A phenylalanine on a surface loop marks this site on HslJ, a heat shock protein from Pedobacter. Beside it run strands rich in glycine, and the loop continues through a lysine and a methionine. The binder is a nanobody, numbered sequentially along its chain rather than by an antibody scheme. All structures and outcomes here are computed, not measured, and real binding may differ.

Target sequence: MKNLFFAFVIILGLSSCAKELDTATKNNSKWVLTEWPGRIMPTAAQATLNISEGNKIGGKAFCNTYGGNASFNGNSIQFSQLFSTKMFCNELAEAETKFTADLQSVNSGSVAGGKLSLMKDGQVLMVFSKAE

Starting nanobody: QVQLQESGGGLVQAGGSLRLSCAASERLSSLALVGWFRQAPGREREFLAQIFLWLDDTYYAESVKDRTTISRDNAKNTVYLEMNNLNADDTGIYFCAAERKTPVYSPEEYNYWGQGTQVTVSS

Here is the predicted structure of the unmutated complex.
Amino acid sequence: MKNLFFAFVIILGLSSCAKELDTATKNNSKWVLTEWPGRIMPTAAQATLNISEGNKIGGKAFCNTYGGNASFNGNSIQFSQLFSTKMFCNELAEAETKFTADLQSVNSGSVAGGKLSLMKDGQVLMVFSKAE
Amino acid sequence: QVQLQESGGGLVQAGGSLRLSCAASERLSSLALVGWFRQAPGREREFLAQIFLWLDDTYYAESVKDRTTISRDNAKNTVYLEMNNLNADDTGIYFCAAERKTPVYSPEEYNYWGQGTQVTVSS
């Protein structure tokens, strides 16, 4: 009896998170990387993630421009078919490589308070803030 | 290897417009970026405009953004540069350049340049 009420509250919480992620992906959104646990964040350049219609994604990986696809199913996210330009990026090359590798490893995400968290197996890899 | 051919240059009156074409030897869907540059006599090459073909995202040099448009036609494998309200400072050789889509794990690839087309603005 009373356990049923507690379970209902948990279900509502999960629905709210899924709705916010769907809204972010449906409305053509632009995001800037602001937290990158375990990595050194370059200060002279930005990494971005633009989510566009048709599940196309792309942006800046600090120096080079990158693109690819995303699939969304609830909180599950997968980035695929990543490509980039290949100009010489000096000190930014290592960060660029790790950024695209981290994107490819993502399998879930959530949106809360204007922040997009991308995760692998429940571990936050990257946090983006909404740009516009 | 990608081959680019510019066309549409020539003599233009001051206050007029130009429309340049950059024809690619590959489908535009294989390219990531196409950009336009120019080189005036005695000056260094300057960036004018680029398009990220995957997202149709455009970027323009501040000095020309109010009178310049970059666009594409996939069926013709061609990217265009339109520029209005020309003046003598717009005289120069106009180049297009492209970068291919390269899988992020692949070896480094090359960027590619056209041979250039002359634009001369007369008063």

At the start, the binder's CDR2 lies across the strands, with Phe52 and Trp54 also touching the target's Phe83. CDR3 follows the target loop from Leu82 to Lys86, and Leu33 of CDR1 rests on the target's Thr85. Each mutant is built on and compared with the template, meaning the best design so far. Mutations always refer to the binder.

Problem: Phe52Tyr/Ser106Leu: keep or toss, binding-wise?

Solution: Toss; predicted binding worsens. Phe52 packs against the target's Thr65, Tyr66 and Phe83. Tyrosine keeps only the Thr65 packing and hydrogen bonds to the backbone of Tyr66 and Gly67, while the binder's Trp54 loses touch with Gly67. In CDR3, Ser106 only grazes the target's Lys86, whereas Leu106 bonds to it through its backbone. The new bonds may not repay the lost aromatic packing, though either mutation could be responsible.

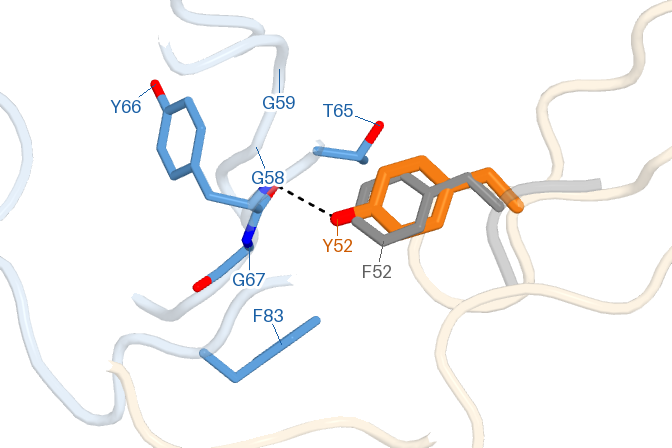
Phe52Tyr near the target's Thr65, Tyr66, Gly67 and Phe83, with the old side chain gray, the new one orange and target residues blue. The close-ups each come from a single predicted structure, whose polar contacts are dashed; a bond that most other predictions lack is treated as absent in the text.

Problem: Rank Phe52His/Val104Leu against the template: which binds the target more strongly?

Solution: The template, by a wide predicted margin. Like tyrosine, His52 stays on the target's Thr65 but trades packing on Tyr66 and Phe83 for a bond to the Tyr66 backbone. In CDR3, Leu104 keeps valine's packing on the target's Leu82, Phe83 and Thr100, but its backbone hydrogen bonds to Leu82 and Lys86 vanish. The binder's Trp54 also loses its bond to Ile57. The longer leucine may push CDR3 out of register.

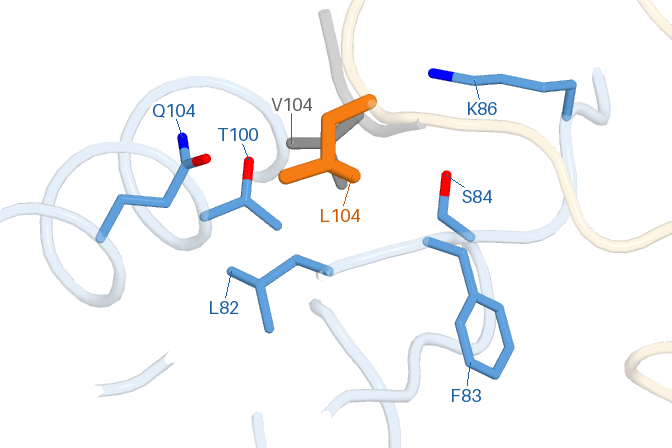
Val104Leu among the target's Leu82, Phe83, Lys86 and Thr100.

Problem: Quick sanity check on Phe52Glu/Leu55Phe: gain, loss, or wash?

Solution: A large predicted loss. The mutant cannot be placed reliably on the target, so its contacts are unknown. In the template, Leu55 of CDR2 lies on the target's Lys56, Ile57 and Gly58. A rigid ring might fit that shallow surface poorly, and glutamate would bring a charge to the spot where Phe52 meets aromatic neighbours.

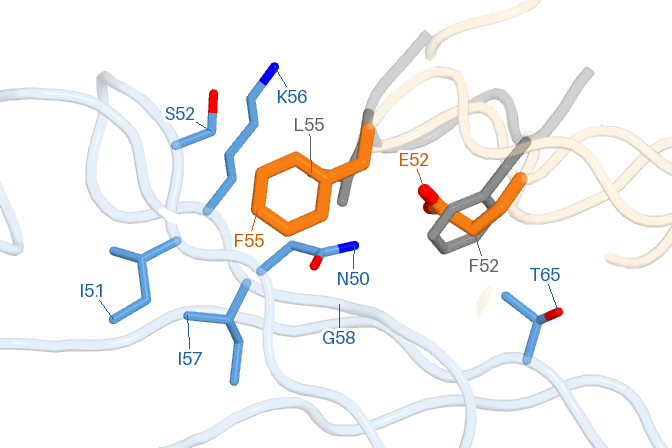
Phe52Glu/Leu55Phe with the target's Lys56, Ile57, Gly58 and Thr65.

Problem: Claim: the Glu99Met mutant and the template bind the target about equally. True or false?

Solution: True, about equally in the prediction. Glu99 of CDR3 touches the target's Thr85, and methionine keeps that contact while reaching Met87 too. A nonpolar chain looks a natural partner for Met87, but the contact brings no clear gain, so the template stays.

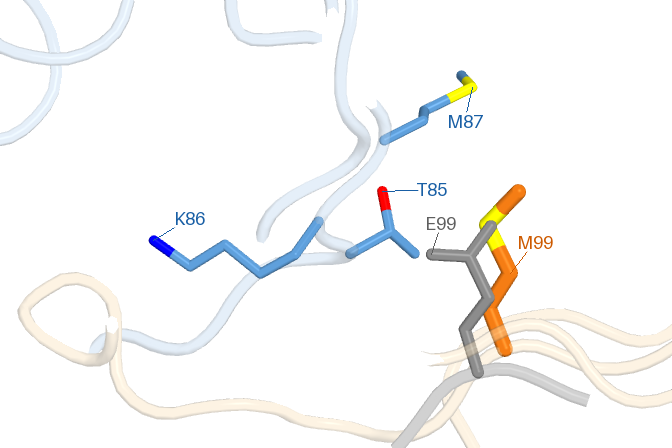
Glu99Met beside the target's Thr85, Lys86 and Met87.

Problem: Does the binder bind the target better with Arg100Tyr/Lys101Pro?

Solution: No, it is predicted to bind worse. In CDR3, position 100 only brushes the target's Ser84 with either side chain, and Pro101 packs on Phe83 as lysine does. The binder's Phe52 even gains contact with Gly67. The contacts do not explain the decline, though proline may restrict the shape of the loop.

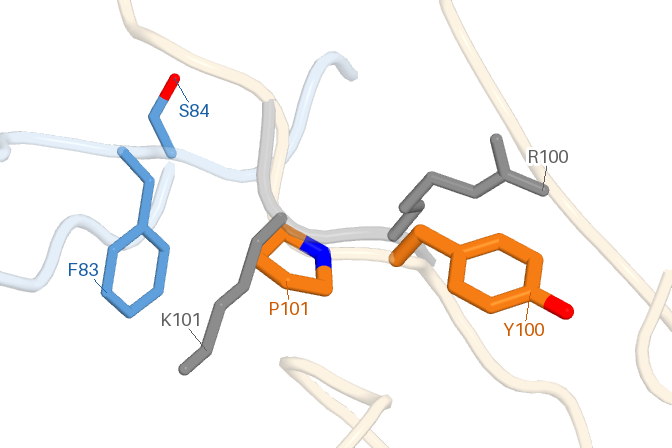
Arg100Tyr/Lys101Pro next to the target's Phe83 and Ser84.

Problem: Does Ser106Arg weaken binding?

Solution: Yes, it is expected to. Arginine, like serine, makes only glancing contact with the target's Lys86, so the contacts offer no explanation. A positive charge near that lysine is one possible cost.

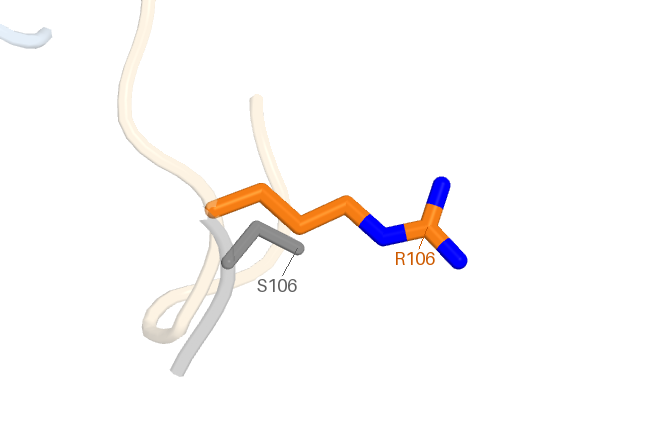
Ser106Arg, with no target residue close enough to be drawn.

Problem: Keep or toss Leu33Pro/Ser106Tyr?

Solution: Toss; predicted binding falls sharply, and no dependable binding geometry emerges. Proline replaces the leucine resting on the target's Thr85 and, lacking a backbone NH, could distort the end of CDR1. Tyrosine adds bulk where serine hardly meets Lys86. Their effects cannot be separated.

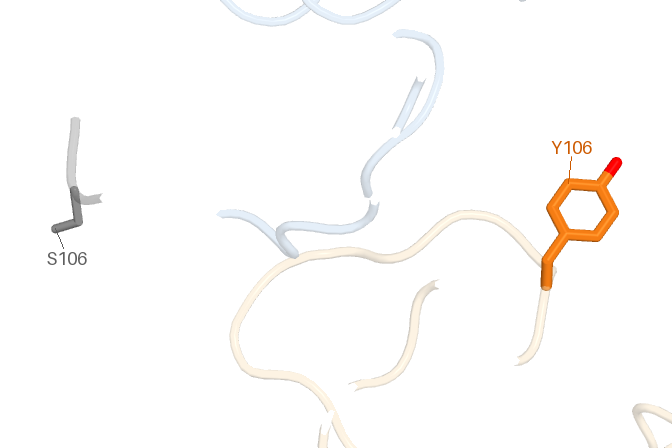
Ser106Tyr, with the mutant laid onto the template's pose and no target residue close enough to be drawn.

Problem: Which binds the target more strongly, Leu55Trp/Thr102Met or the template?

Solution: The template is predicted to be far stronger, and the mutant's position on the target is uncertain. In the template, Thr102 of CDR3 pairs backbone to backbone with the target's Ser84 and packs on Lys86, while Leu55 covers Lys56 to Gly58. As with Leu55Phe, the shallow strand surface may not take a large ring, but neither ring is tested alone.

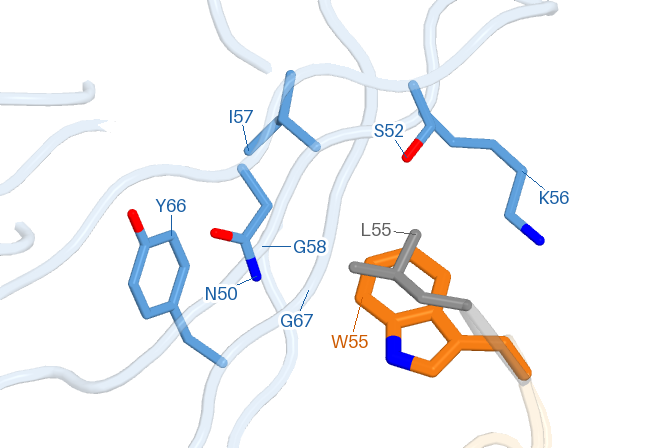
Leu55Trp near the target's Lys56, Ile57 and Gly58.

Problem: Is Thr102Trp a gain, a loss, or a wash?

Solution: A predicted loss. Tryptophan preserves both the backbone bond with the target's Ser84 and the packing on Lys86, so no missing contact accounts for it. The broad indole ring may be awkward to accommodate while gaining no new partner.

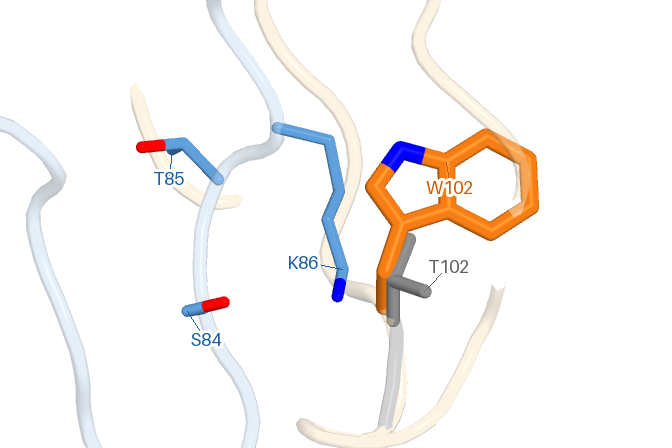
Thr102Trp alongside the target's Ser84, Thr85 and Lys86.

Problem: True or false: Trp54Phe/Glu99Tyr and the template bind about equally?

Solution: False; the mutant is predicted to bind better and becomes the template. Phe54 retains tryptophan's packing on the target's Lys56, Gly67, Gly68 and Phe83, but gives up Asn69 and the hydrogen bonds to the Ile57 and Gly68 backbone. Tyr99 adds Met87 to the Thr85 contact. Since position 54 only sheds contacts, tyrosine is the likelier contributor, though this is unproven. Met99 reaches the same residues without benefit, so any advantage may lie in the flat, rigid ring.

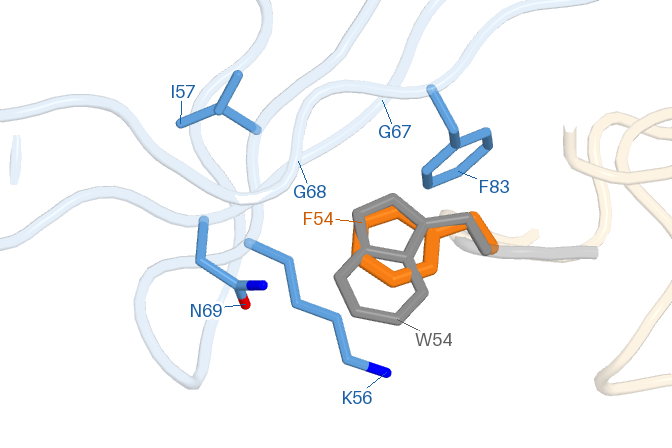
Trp54Phe among the target's Lys56, Ile57, Gly67, Gly68, Asn69 and Phe83.

Problem: Does Phe54Leu/Ser106Thr improve binding?

Solution: No, modelled binding is much worse. Leu54 still touches the target's Lys56, Gly67 and Phe83 but misses Gly68, and the binder's Phe52 comes away from Tyr66. Ser106, whose backbone bonds to the target's Lys86 in this template, gives way to a threonine that only skims it. Glycines leave the strand backbone exposed, and a flat ring probably covers it better than leucine, although threonine may share the blame.

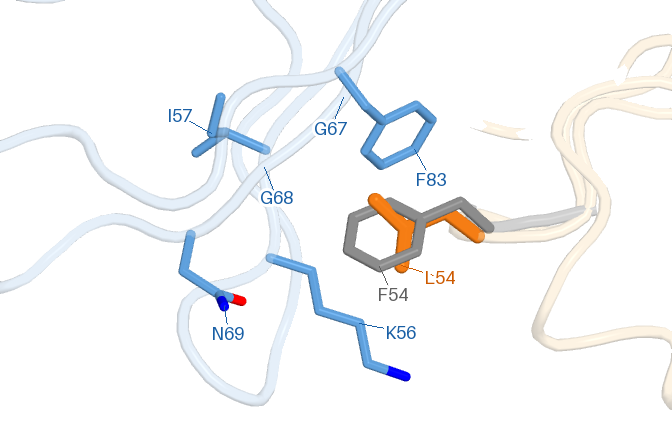
Phe54Leu near the target's Lys56, Gly67, Gly68 and Phe83.

Problem: Does Phe54Trp/Tyr105Thr weaken binding?

Solution: No, it is predicted to strengthen it, and both mutations enter the template. The returning Trp54 recovers the target's Asn69 and the bonds to the Ile57 and Gly68 backbone, which phenylalanine has no side-chain donor to make. In CDR3, Tyr105 packs against and hydrogen bonds to the target's helical Gln104, while Thr105 has no lasting contact. The restored indole plausibly drives the gain, but shrinking position 105 could also help.

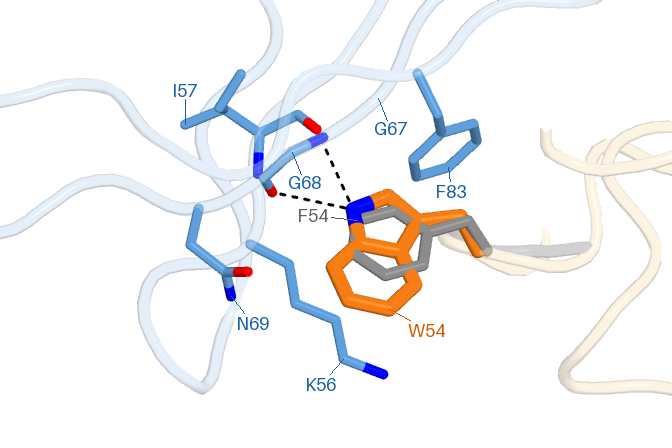
Phe54Trp with the target's Lys56, Ile57, Gly67, Gly68, Asn69 and Phe83.

Problem: Thr102Leu: keep or toss?

Solution: Keep; predicted binding improves, and this mutant is the new template. Leucine holds threonine's backbone bond with the target's Ser84 and its packing on Lys86. Elsewhere, the binder's Leu33 gains Thr65, its Ala32 leaves Phe83, and its Val104 loses the backbone bond with Leu82. These mixed shifts give no clear cause. Leucine may suit the nonpolar stem of Lys86 better than threonine does, without tryptophan's bulk.

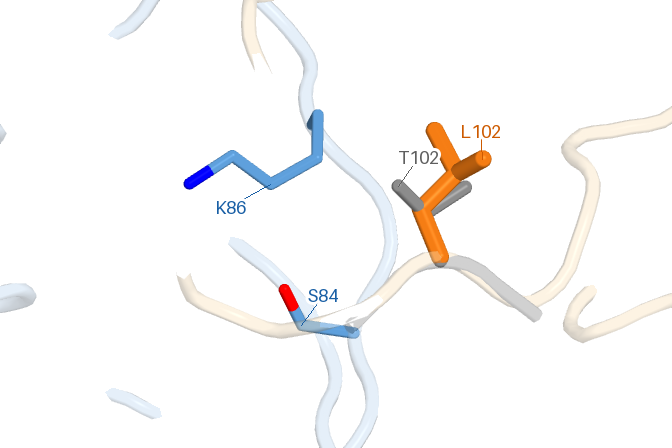
Thr102Leu beside the target's Ser84 and Lys86.

Problem: Rank Leu33Met/Glu109Ile against the template: which binds more strongly?

Solution: The template, according to the prediction. Met33 touches the target's Thr65 and Thr85 just as leucine does. In CDR3, Ile109 packs on Met87 and Phe88 but lacks glutamate's backbone bond with Lys86, and the binder's Glu108 leaves Phe88. Meanwhile its Ala32 regains Phe83, Tyr99 reaches Lys86 and Val104 bonds with Leu82 again. Those additions may not offset losing a backbone anchor and a negative charge near the lysine, or methionine's flexibility may carry a cost.

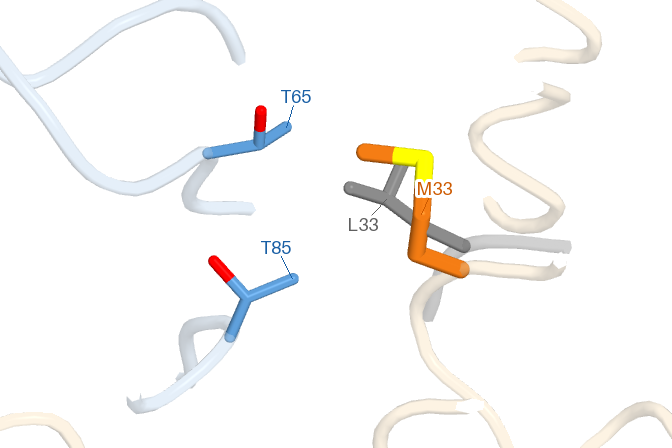
Leu33Met near the target's Thr65 and Thr85.

Problem: Quick check on Phe52Trp/Glu108Gln: gain, loss, or wash?

Solution: Loss, as modelled. Trp52 keeps phenylalanine's contacts with the target's Thr65, Tyr66 and Phe83. In CDR3, Glu108 touches only Phe88, while glutamine adds Lys86 and Met87 and bonds to the Met87 backbone, and the binder's Tyr110 joins it on Phe88. However, the binder's Leu33 loses Thr65 and its Leu55 loses Ile57. The larger ring may displace these neighbours, although removing the charge at 108 could matter too.

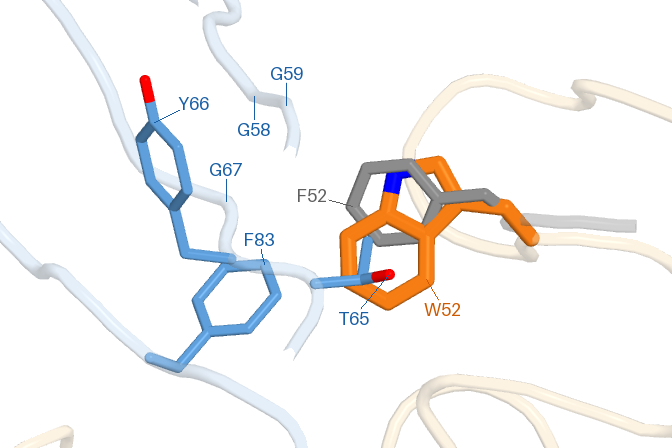
Phe52Trp among the target's Thr65, Tyr66, Gly67 and Phe83.

The best design overall is the starting nanobody with Glu99Tyr/Thr102Leu/Tyr105Thr. It is predicted to bind far better than the start, and its interface is modelled with confidence.

Final nanobody: QVQLQESGGGLVQAGGSLRLSCAASERLSSLALVGWFRQAPGREREFLAQIFLWLDDTYYAESVKDRTTISRDNAKNTVYLEMNNLNADDTGIYFCAAYRKLPVTSPEEYNYWGQGTQVTVSS

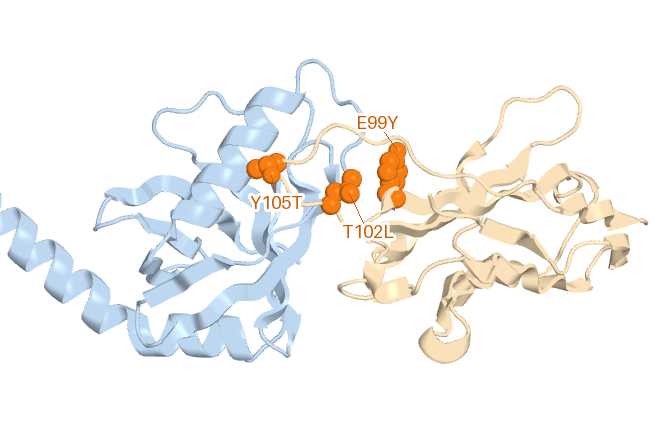
The whole final complex, with the target pale blue, the binder pale orange and the side chains that differ from the start as orange spheres.

Against this target, the predictions favor a binder that surrounds Phe83 and covers the neighbouring strands. In CDR2, that means a plain phenyl ring at 52, leucine at 55 and an aromatic at 54, probably best a tryptophan that can bond to the exposed backbone. Leu33 of CDR1 spans the target's Thr65 and Thr85.

In CDR3, they favor tyrosine at 99 over the target's Thr85 and Met87, leucine at 102 against Lys86, and compact valine at 104 against Leu82 and Phe83. The binder's backbone should stay bonded to the target's Ser84 and Lys86, with Ser106, Glu108 and Glu109 left in place. Position 105 need not touch the target.

The predictions disfavor tryptophan at 102 and arginine at 106, each tested alone. On the weaker evidence of paired mutations, they also disfavor polar or larger residues at 52, leucine at 54 or 104, rings at 55, and proline at 33 or 101. Extra contacts alone do not ensure better predicted binding.